How does a small antibody grip a surface that mixes grease with charge? The target here is a toxin from Alphaproteobacteria, or possibly one domain of it. The site spans helix, strand and loop, with leucine and phenylalanine side chains among arginines and an aspartate. A binder has to cover the oily parts without stranding the polar ones.

Target sequence: MAEYRLSERTRADLIDIYDFTESRFGKYQAEAYYAGLIRSFGLLADFPLIGQQVDELAAGYRRFRFQSHLIFYTVQPDHVEIRAILHGAQDIRPQLFD

Starting nanobody: EVQLQASGGGFVQPGGSLRLSCAASGSLLSYDQMGWFRQAPGKEREFVSAISTGPDITSYYADSVKGRFTISRDNSKNTVYLQMNSLRAEDTATYYCAPLELIGGASGYDYWGQGTQVTVSS

Here is the predicted structure of the unmutated complex.
């Protein structure tokens, strides 16, 4: 059975992304984008190895793009753990995953 | 709702090649990413490859197909392709294409439509 879990960092990232999207593009766009992120988590749970390995950023991490954001996650024995959601335009460095 | 039709399957010997096509009834730009998936009898459906539709091309491959399969797309024809080289018996499966944003979680097989059969056998 495929499952995903959200880290505390990811929950904060989701709030930030929703608030930014709502303030810039309105409630409908924020809700649609949020729903797309949630569906992406389900996709990663169903296909854990779909994301690109990015061990150089953090050991065991995989990266998956959803529109303007990158979803970072790890594969666990019985679920995927969503670790962070970062904007694709920012300079992503290993220290972001401490 | 956009309809997706996978085609190009067939029978091929080990080491052979096939090219699959996934034609959309509407614009591929309506989706963020398109993917190929496959399912062998008695196995769960698995990810094969995915490609972004926007100007910055990002491609993903399952480890089992890296170096052998190449995903591409032609947005002017609303079509995604999967070039499969160096085929092996374990590549035998029904191949499906789908927009990644329409699958995930408790997705049903109805979203996948009909696939195209690839059979690799001596």
């Amino acid at each position: 059975m495929a499952e995903y879990r959200l880290s505390e960092r990811t929950r904060a990232d989701l709030i930030d992304i929703y608030d930014f999207t709502e303030s810039r593009f309105g409630k409908y766009q924020a809700e649609a984008y949020y729903a797309g992120l949630i569906r992406s988590f389900g996709l990663l749970a169903d296909f854990p190895l779909i994301g690109q390995q990015v061990d150089e950023l953090a050991a065991g991490y995989r990266r998956f793009r959803f529109q303007s954001h990158l979803i970072f996650y790890t594969v666990q024995p019985d679920h995927v753990e969503i670790r962070a959601i970062l904007h694709g335009a920012q300079d992503i460095r290993p220290q972001l995953f401490d | 709702e956009v309809q997706l039709q996978a085609s190009g399957g067939g029978f091929v010997q080990p080491g052979g090649s096939l090219r699959l096509s996934c034609a959309a009834s509407g614009s591929l730009l309506s989706y963020d990413q398109m993917g190929w998936f496959r399912q062998a009898p008695g196995k769960e459906r698995e990810f094969v490859s995915a490609i972004s539709t926007g100007p910055d091309i990002t491609s993903y491959y399952a480890d089992s197909v890296k170096g052998r399969f190449t995903i591409s797309r032609d947005n002017s024809k609303n079509t995604v392709y999967l070039q499969m080289n160096s085929l092996r018996a374990e590549d035998t499966a029904t191949y499906y294409c789908a927009p990644l944003e329409l699958i995930g979680g408790a997705s049903g097989y109805d979203y996948w439509g009909q696939g195209t059969q690839v059979t690799v056998s001596s």

Numbering runs sequentially along each chain rather than following an antibody scheme. Every structure and binding effect here is computed, not measured. Substitutions are always in the nanobody, either in its binding loops (the CDRs) or beside them, and each design is built on and compared with the best design so far.

## Design 1: T58I

T58 in CDR2 only grazes the target's R65. What does isoleucine do here?

Prediction: Affinity is essentially unchanged, and the starting design stays. I58 packs against R65, but binder D32 and Y60 lose packing elsewhere, which may cancel the gain.

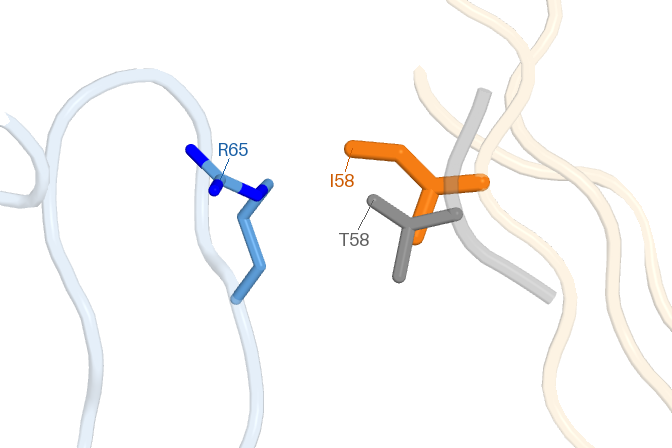
T58I beside target R65, with the old side chain gray, the new one orange and target residues blue. Dashes in these pictures mark polar contacts in a single prediction; only those that persist from model to model count as bonds in the text.

## Design 2: G104R, G105N, S107F

In CDR3, G104 skims the target helix, G105's backbone hydrogen-bonds to target D46, and S107 makes no lasting contact. How do larger side chains fare?

Prediction: This design scores below the start. R104 forms a salt bridge with D46, but N105 and F107 have no stable partner, and binder D32 loses a hydrogen bond. The bridge apparently cannot cover the losses.

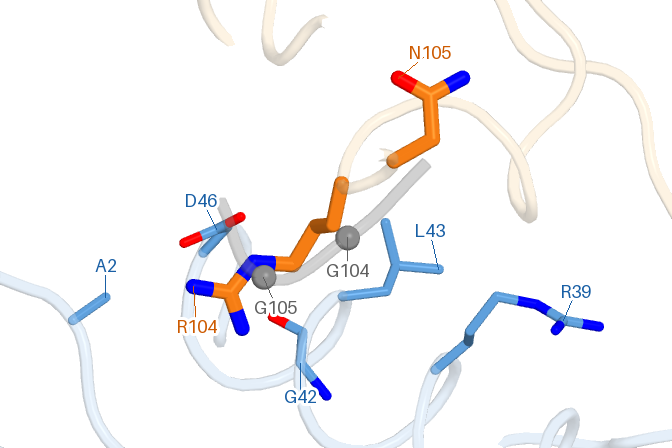
G104R and G105N with target R39, G42, L43 and D46.

## Design 3: S52I, S107D

Neither S52 in CDR2 nor S107 holds onto the target. What happens with isoleucine and aspartate?

Prediction: Affinity falls. The binder cannot be placed reliably, so contacts offer no explanation.

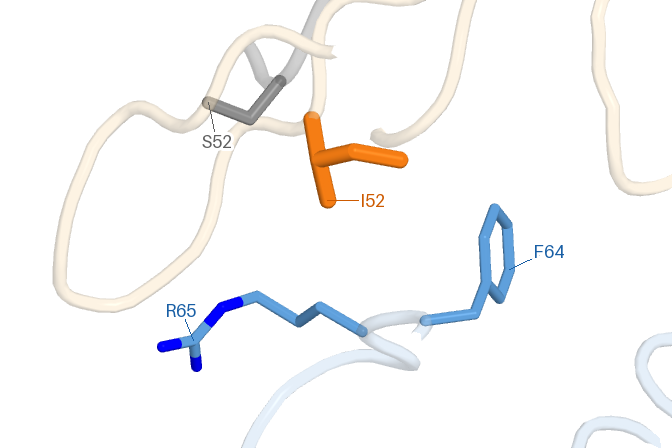
S52I near target F64 and R65.

## Design 4: Q33E, T58E, L100F

Q33 in CDR1 hydrogen-bonds to the backbone of target R65, T58 brushes that residue, and L100 in CDR3 rests on target L43 and F64. What comes of two acids and an aromatic ring?

Prediction: The design comes out far behind, with its position uncertain. The ring may crowd the interface, though any of the three could be responsible.

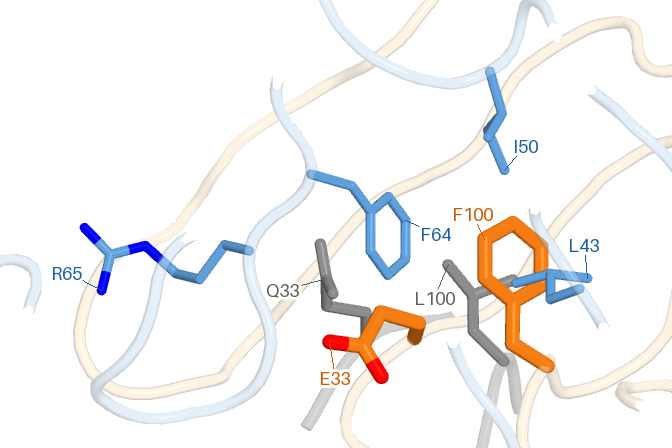
L100F and Q33E with target L43, I50, F64 and R65.

## Design 5: I103G

I103 in CDR3 leans on target L43. What if its side chain goes?

Prediction: Binding is expected to weaken sharply, and no dependable complex emerges. Glycine probably both uncovers L43 and loosens the loop.

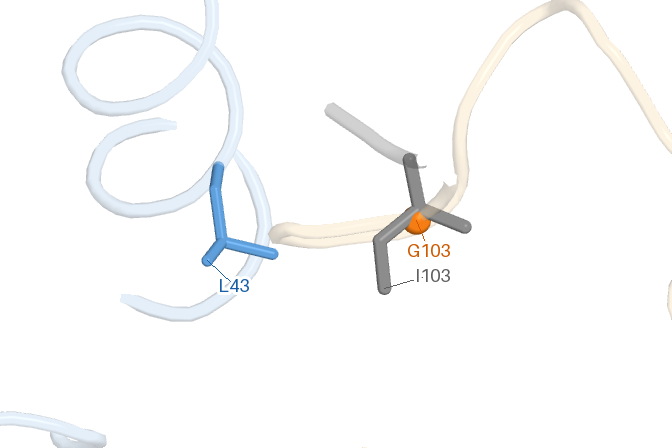
I103G, overlaid on the earlier design's pose, beside target L43.

## Design 6: L100V

L100 touches target L43 and F64. How does valine, one carbon smaller, compare?

Prediction: It scores far below the start and leaves the binding geometry unresolved. Valine is still oily, so leucine's reach and shape seem to matter.

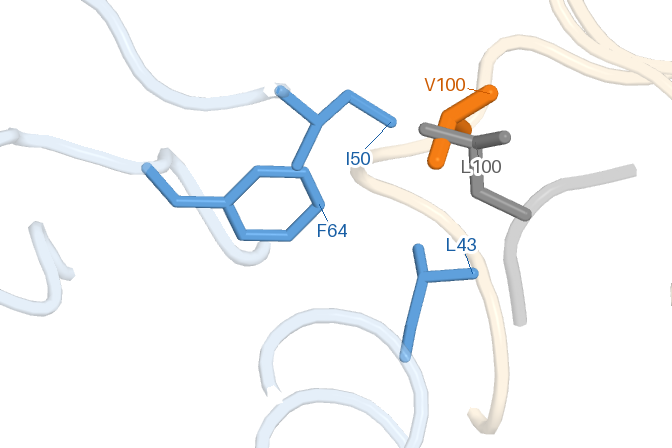
L100V with target L43, I50 and F64.

## Design 7: I103L, G104Y, G105Y

I103 contacts target L43, G104 lies lightly along the helix, and G105 bonds to target D46. What do a leucine and two tyrosines bring?

Prediction: Affinity drops steeply, with no trustworthy placement. Two adjacent rings may not fit, but their effect cannot be separated from I103L.

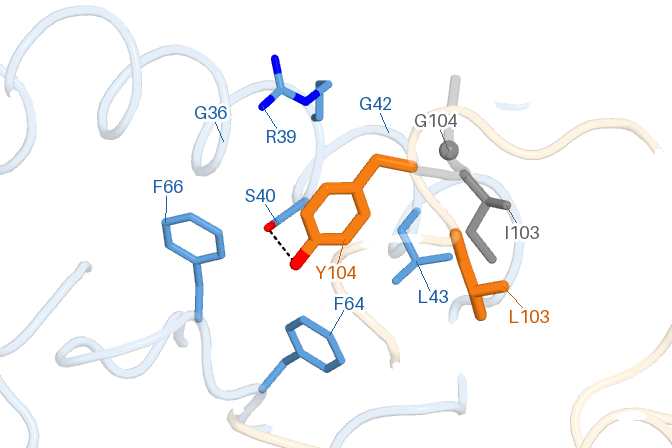
G104Y and I103L with target residues including R39, G42 and L43.

## Design 8: L100E, E101L

L100 covers target L43 and F64, while E101's backbone hydrogen-bonds to target R39. What if they trade places?

Prediction: The swap is expected to hurt badly, and the model settles on no clear arrangement. Putting a charge against oily residues is a plausible cause.

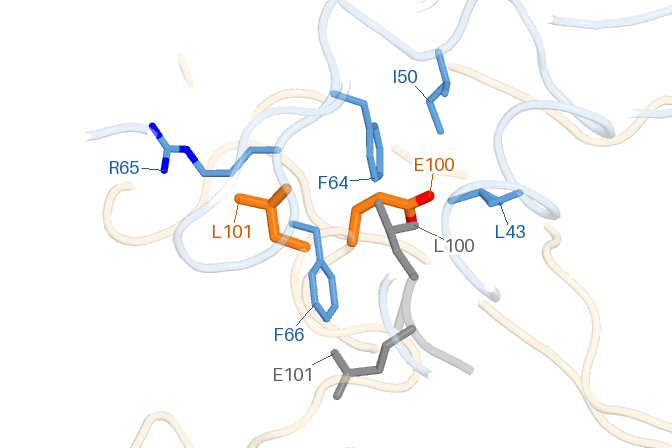
L100E and E101L with target L43, I50, F64, R65 and F66.

## Design 9: Q33K, S107W

Q33 bonds to the backbone of target R65, and S107 has no regular partner. How do lysine and tryptophan do?

Prediction: The design binds more weakly in the model, without a reliable orientation. Lysine could be repelled by R65, but that is a guess.

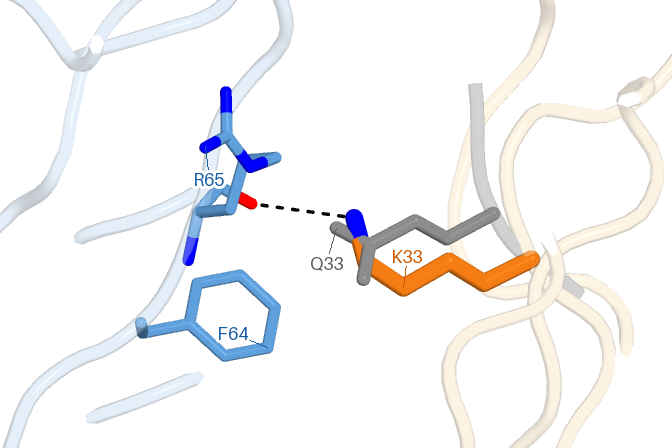
Q33K near target F64 and R65.

## Design 10: S52L, G105H

S52 has no persistent contact, and G105 meets target D46 through its backbone. What do leucine and histidine change?

Prediction: Affinity rises, making this the best design so far. L52 packs on target F64 and R65 and makes a backbone hydrogen bond to R65. H105 keeps the backbone bond to D46 and adds a side-chain bond and packing. Together these seem to outweigh the contacts lost by binder D32 and Q33.

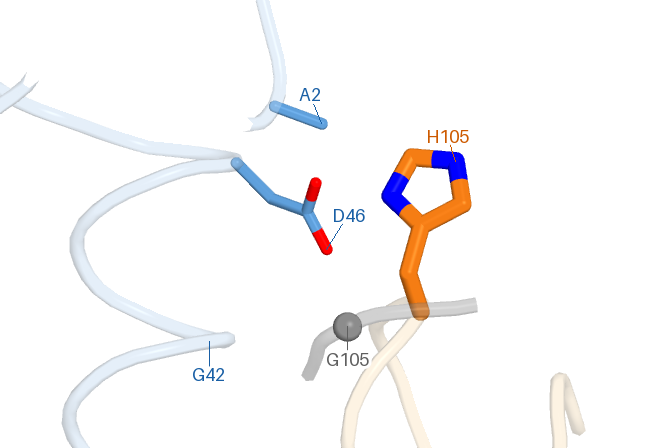
G105H with target A2, G42 and D46.

## Design 11: L52S, T58G

L52 lies against target F64 and R65, and T58 now hydrogen-bonds to R65. What does shrinking both do?

Prediction: The pair comes out behind design 10. S52 hardly reaches R65, G58 loses contact, and binder Y60 lets go of target G51, F64 and R65. Binder D32 gains a salt bridge to R65, apparently too little compensation.

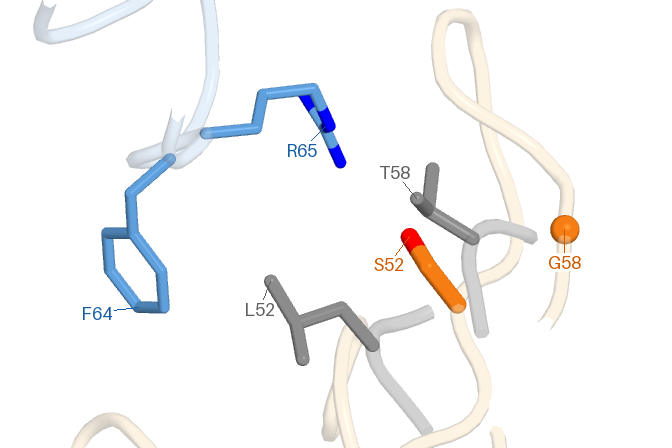
L52S and T58G with target F64 and R65.

## Design 12: D56N, T58I, E101D

In CDR2, D56's backbone and T58 both hydrogen-bond to target R65, while E101 in CDR3 now packs on target R39. How does this trio fare?

Prediction: It is expected to help, and all three substitutions carry forward. N56 adds a side-chain hydrogen bond to R65 and I58 packs against it, although D101 largely withdraws from R39 and binder H105 loses its side-chain bond. A closer fit around R65 may explain the gain, but the credit cannot be divided.

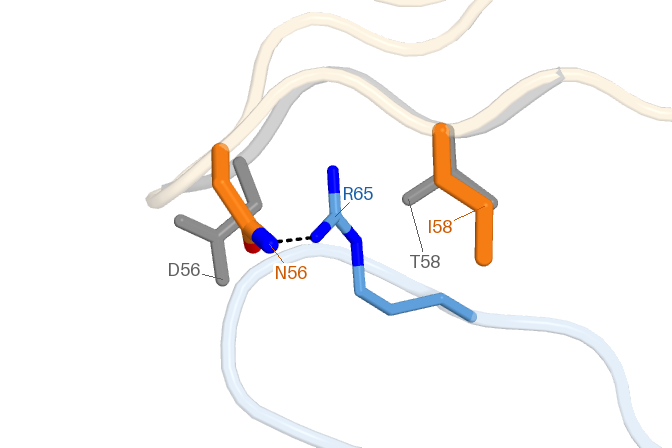
D56N and T58I around target R65.

## Design 13: L52A, N56H, L100K

L52 packs on target F64 and R65, N56 bonds to R65, and L100 sits on target L43 and F64. What follows from changing all three?

Prediction: The design scores far below design 12 and cannot be positioned with confidence. Lost packing and a charge on the oily patch are both suspects.

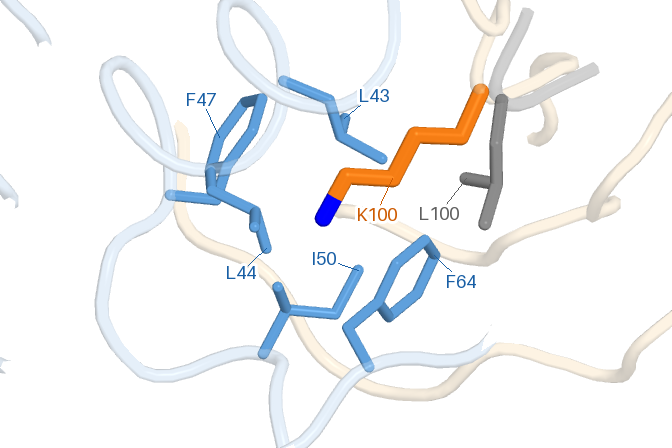
L100K, overlaid on the earlier design's pose, with target residues including L43 and F64.

## Design 14: G54K, L100R, G104D

G54 in CDR2 brushes target R65, L100 contacts target L43 and F64, and G104 skims target G42 and D46. What do three charges do?

Prediction: Affinity plunges, and the complex is poorly defined. K54 and D104 may each face a like charge, and R100 replaces an oily contact.

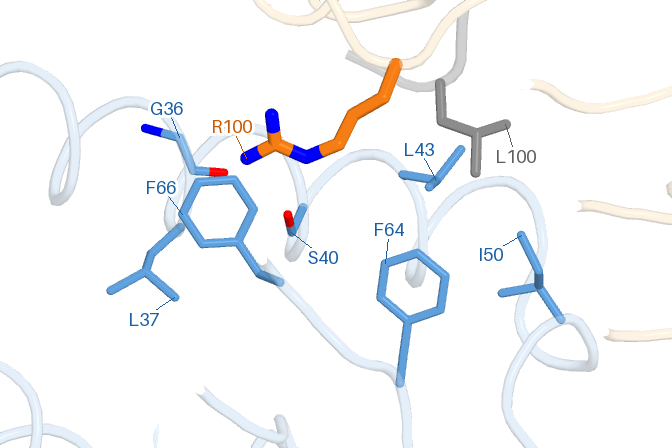
L100R, overlaid on the earlier design's pose, with target residues including L43, F64 and F66.

## Design 15: G54Y

G54 makes only a glancing contact with target R65. What about tyrosine?

Prediction: The design binds more tightly in the model and becomes the best so far. Y54 packs on target Q67 and makes a backbone hydrogen bond to R65. Binder P55 now packs on R65, while H105 regains its side-chain bond to target D46 and touches target A2. The ring probably helps seat CDR2.

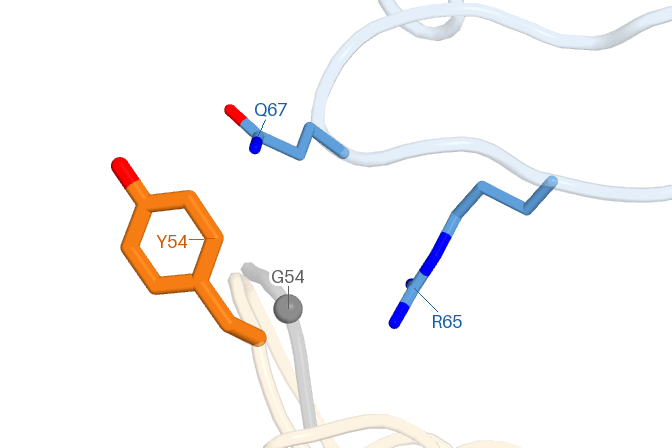
G54Y with target R65 and Q67.

## Design 16: L52E

L52 packs against target R65. How does glutamate compare?

Prediction: It comes out far behind design 15. E52 does form a salt bridge with R65, but binder Y54 and P55 lose their packing. The acid may disturb the loop, and stripping its water is likely costly.

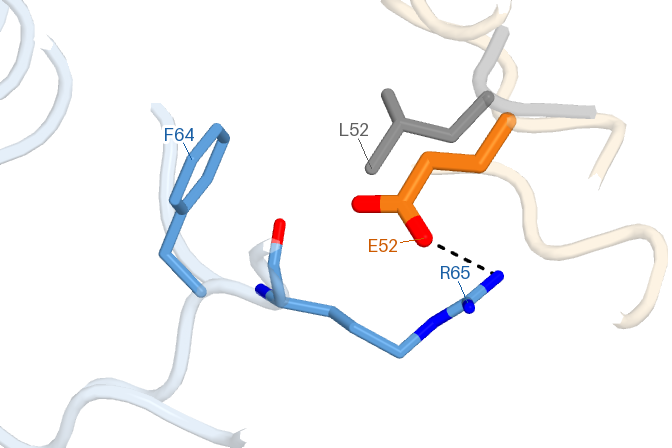
L52E with target F64 and R65.

## What the predictions favor

The overall best is design 15, carrying S52L, G54Y, D56N, T58I, E101D and G105H. It is predicted to bind far more tightly than the start, with a confidently modelled interface.

Final nanobody: EVQLQASGGGFVQPGGSLRLSCAASGSLLSYDQMGWFRQAPGKEREFVSAILTYPNIISYYADSVKGRFTISRDNSKNTVYLQMNSLRAEDTATYYCAPLDLIGHASGYDYWGQGTQVTVSS

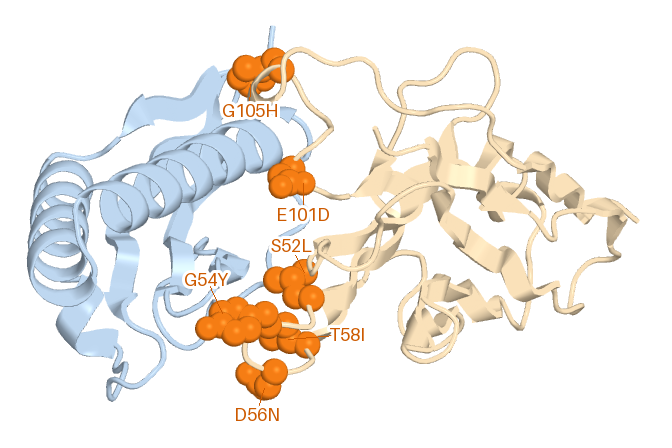
The final complex, with the target pale blue, the binder pale orange and side chains that differ from the start as orange spheres.

The predictions favor keeping binder L100 and I103 on the oily patch around target L43. Every design that changes either falls far behind, and L100V and I103G each do so alone. The unchanged framework also contributes contacts: binder F37, F47 and W112 meet target F47, while binder Y60 packs on target G51 and F64.

Around target R65, they favor packing and neutral hydrogen bonds, with leucine at binder position 52, tyrosine at 54, asparagine at 56 and isoleucine at 58. Only the tyrosine shows a predicted gain in isolation. Histidine at 105 appears to suit target D46, and G104 seems best left small, although both positions change only in combinations.

The things to avoid are shrinking the oily CDR3 side chains, putting charge at 52 or 100, and trading away existing contacts for a salt bridge. All three designs that show a new bridge lose contacts elsewhere and are predicted to bind more weakly.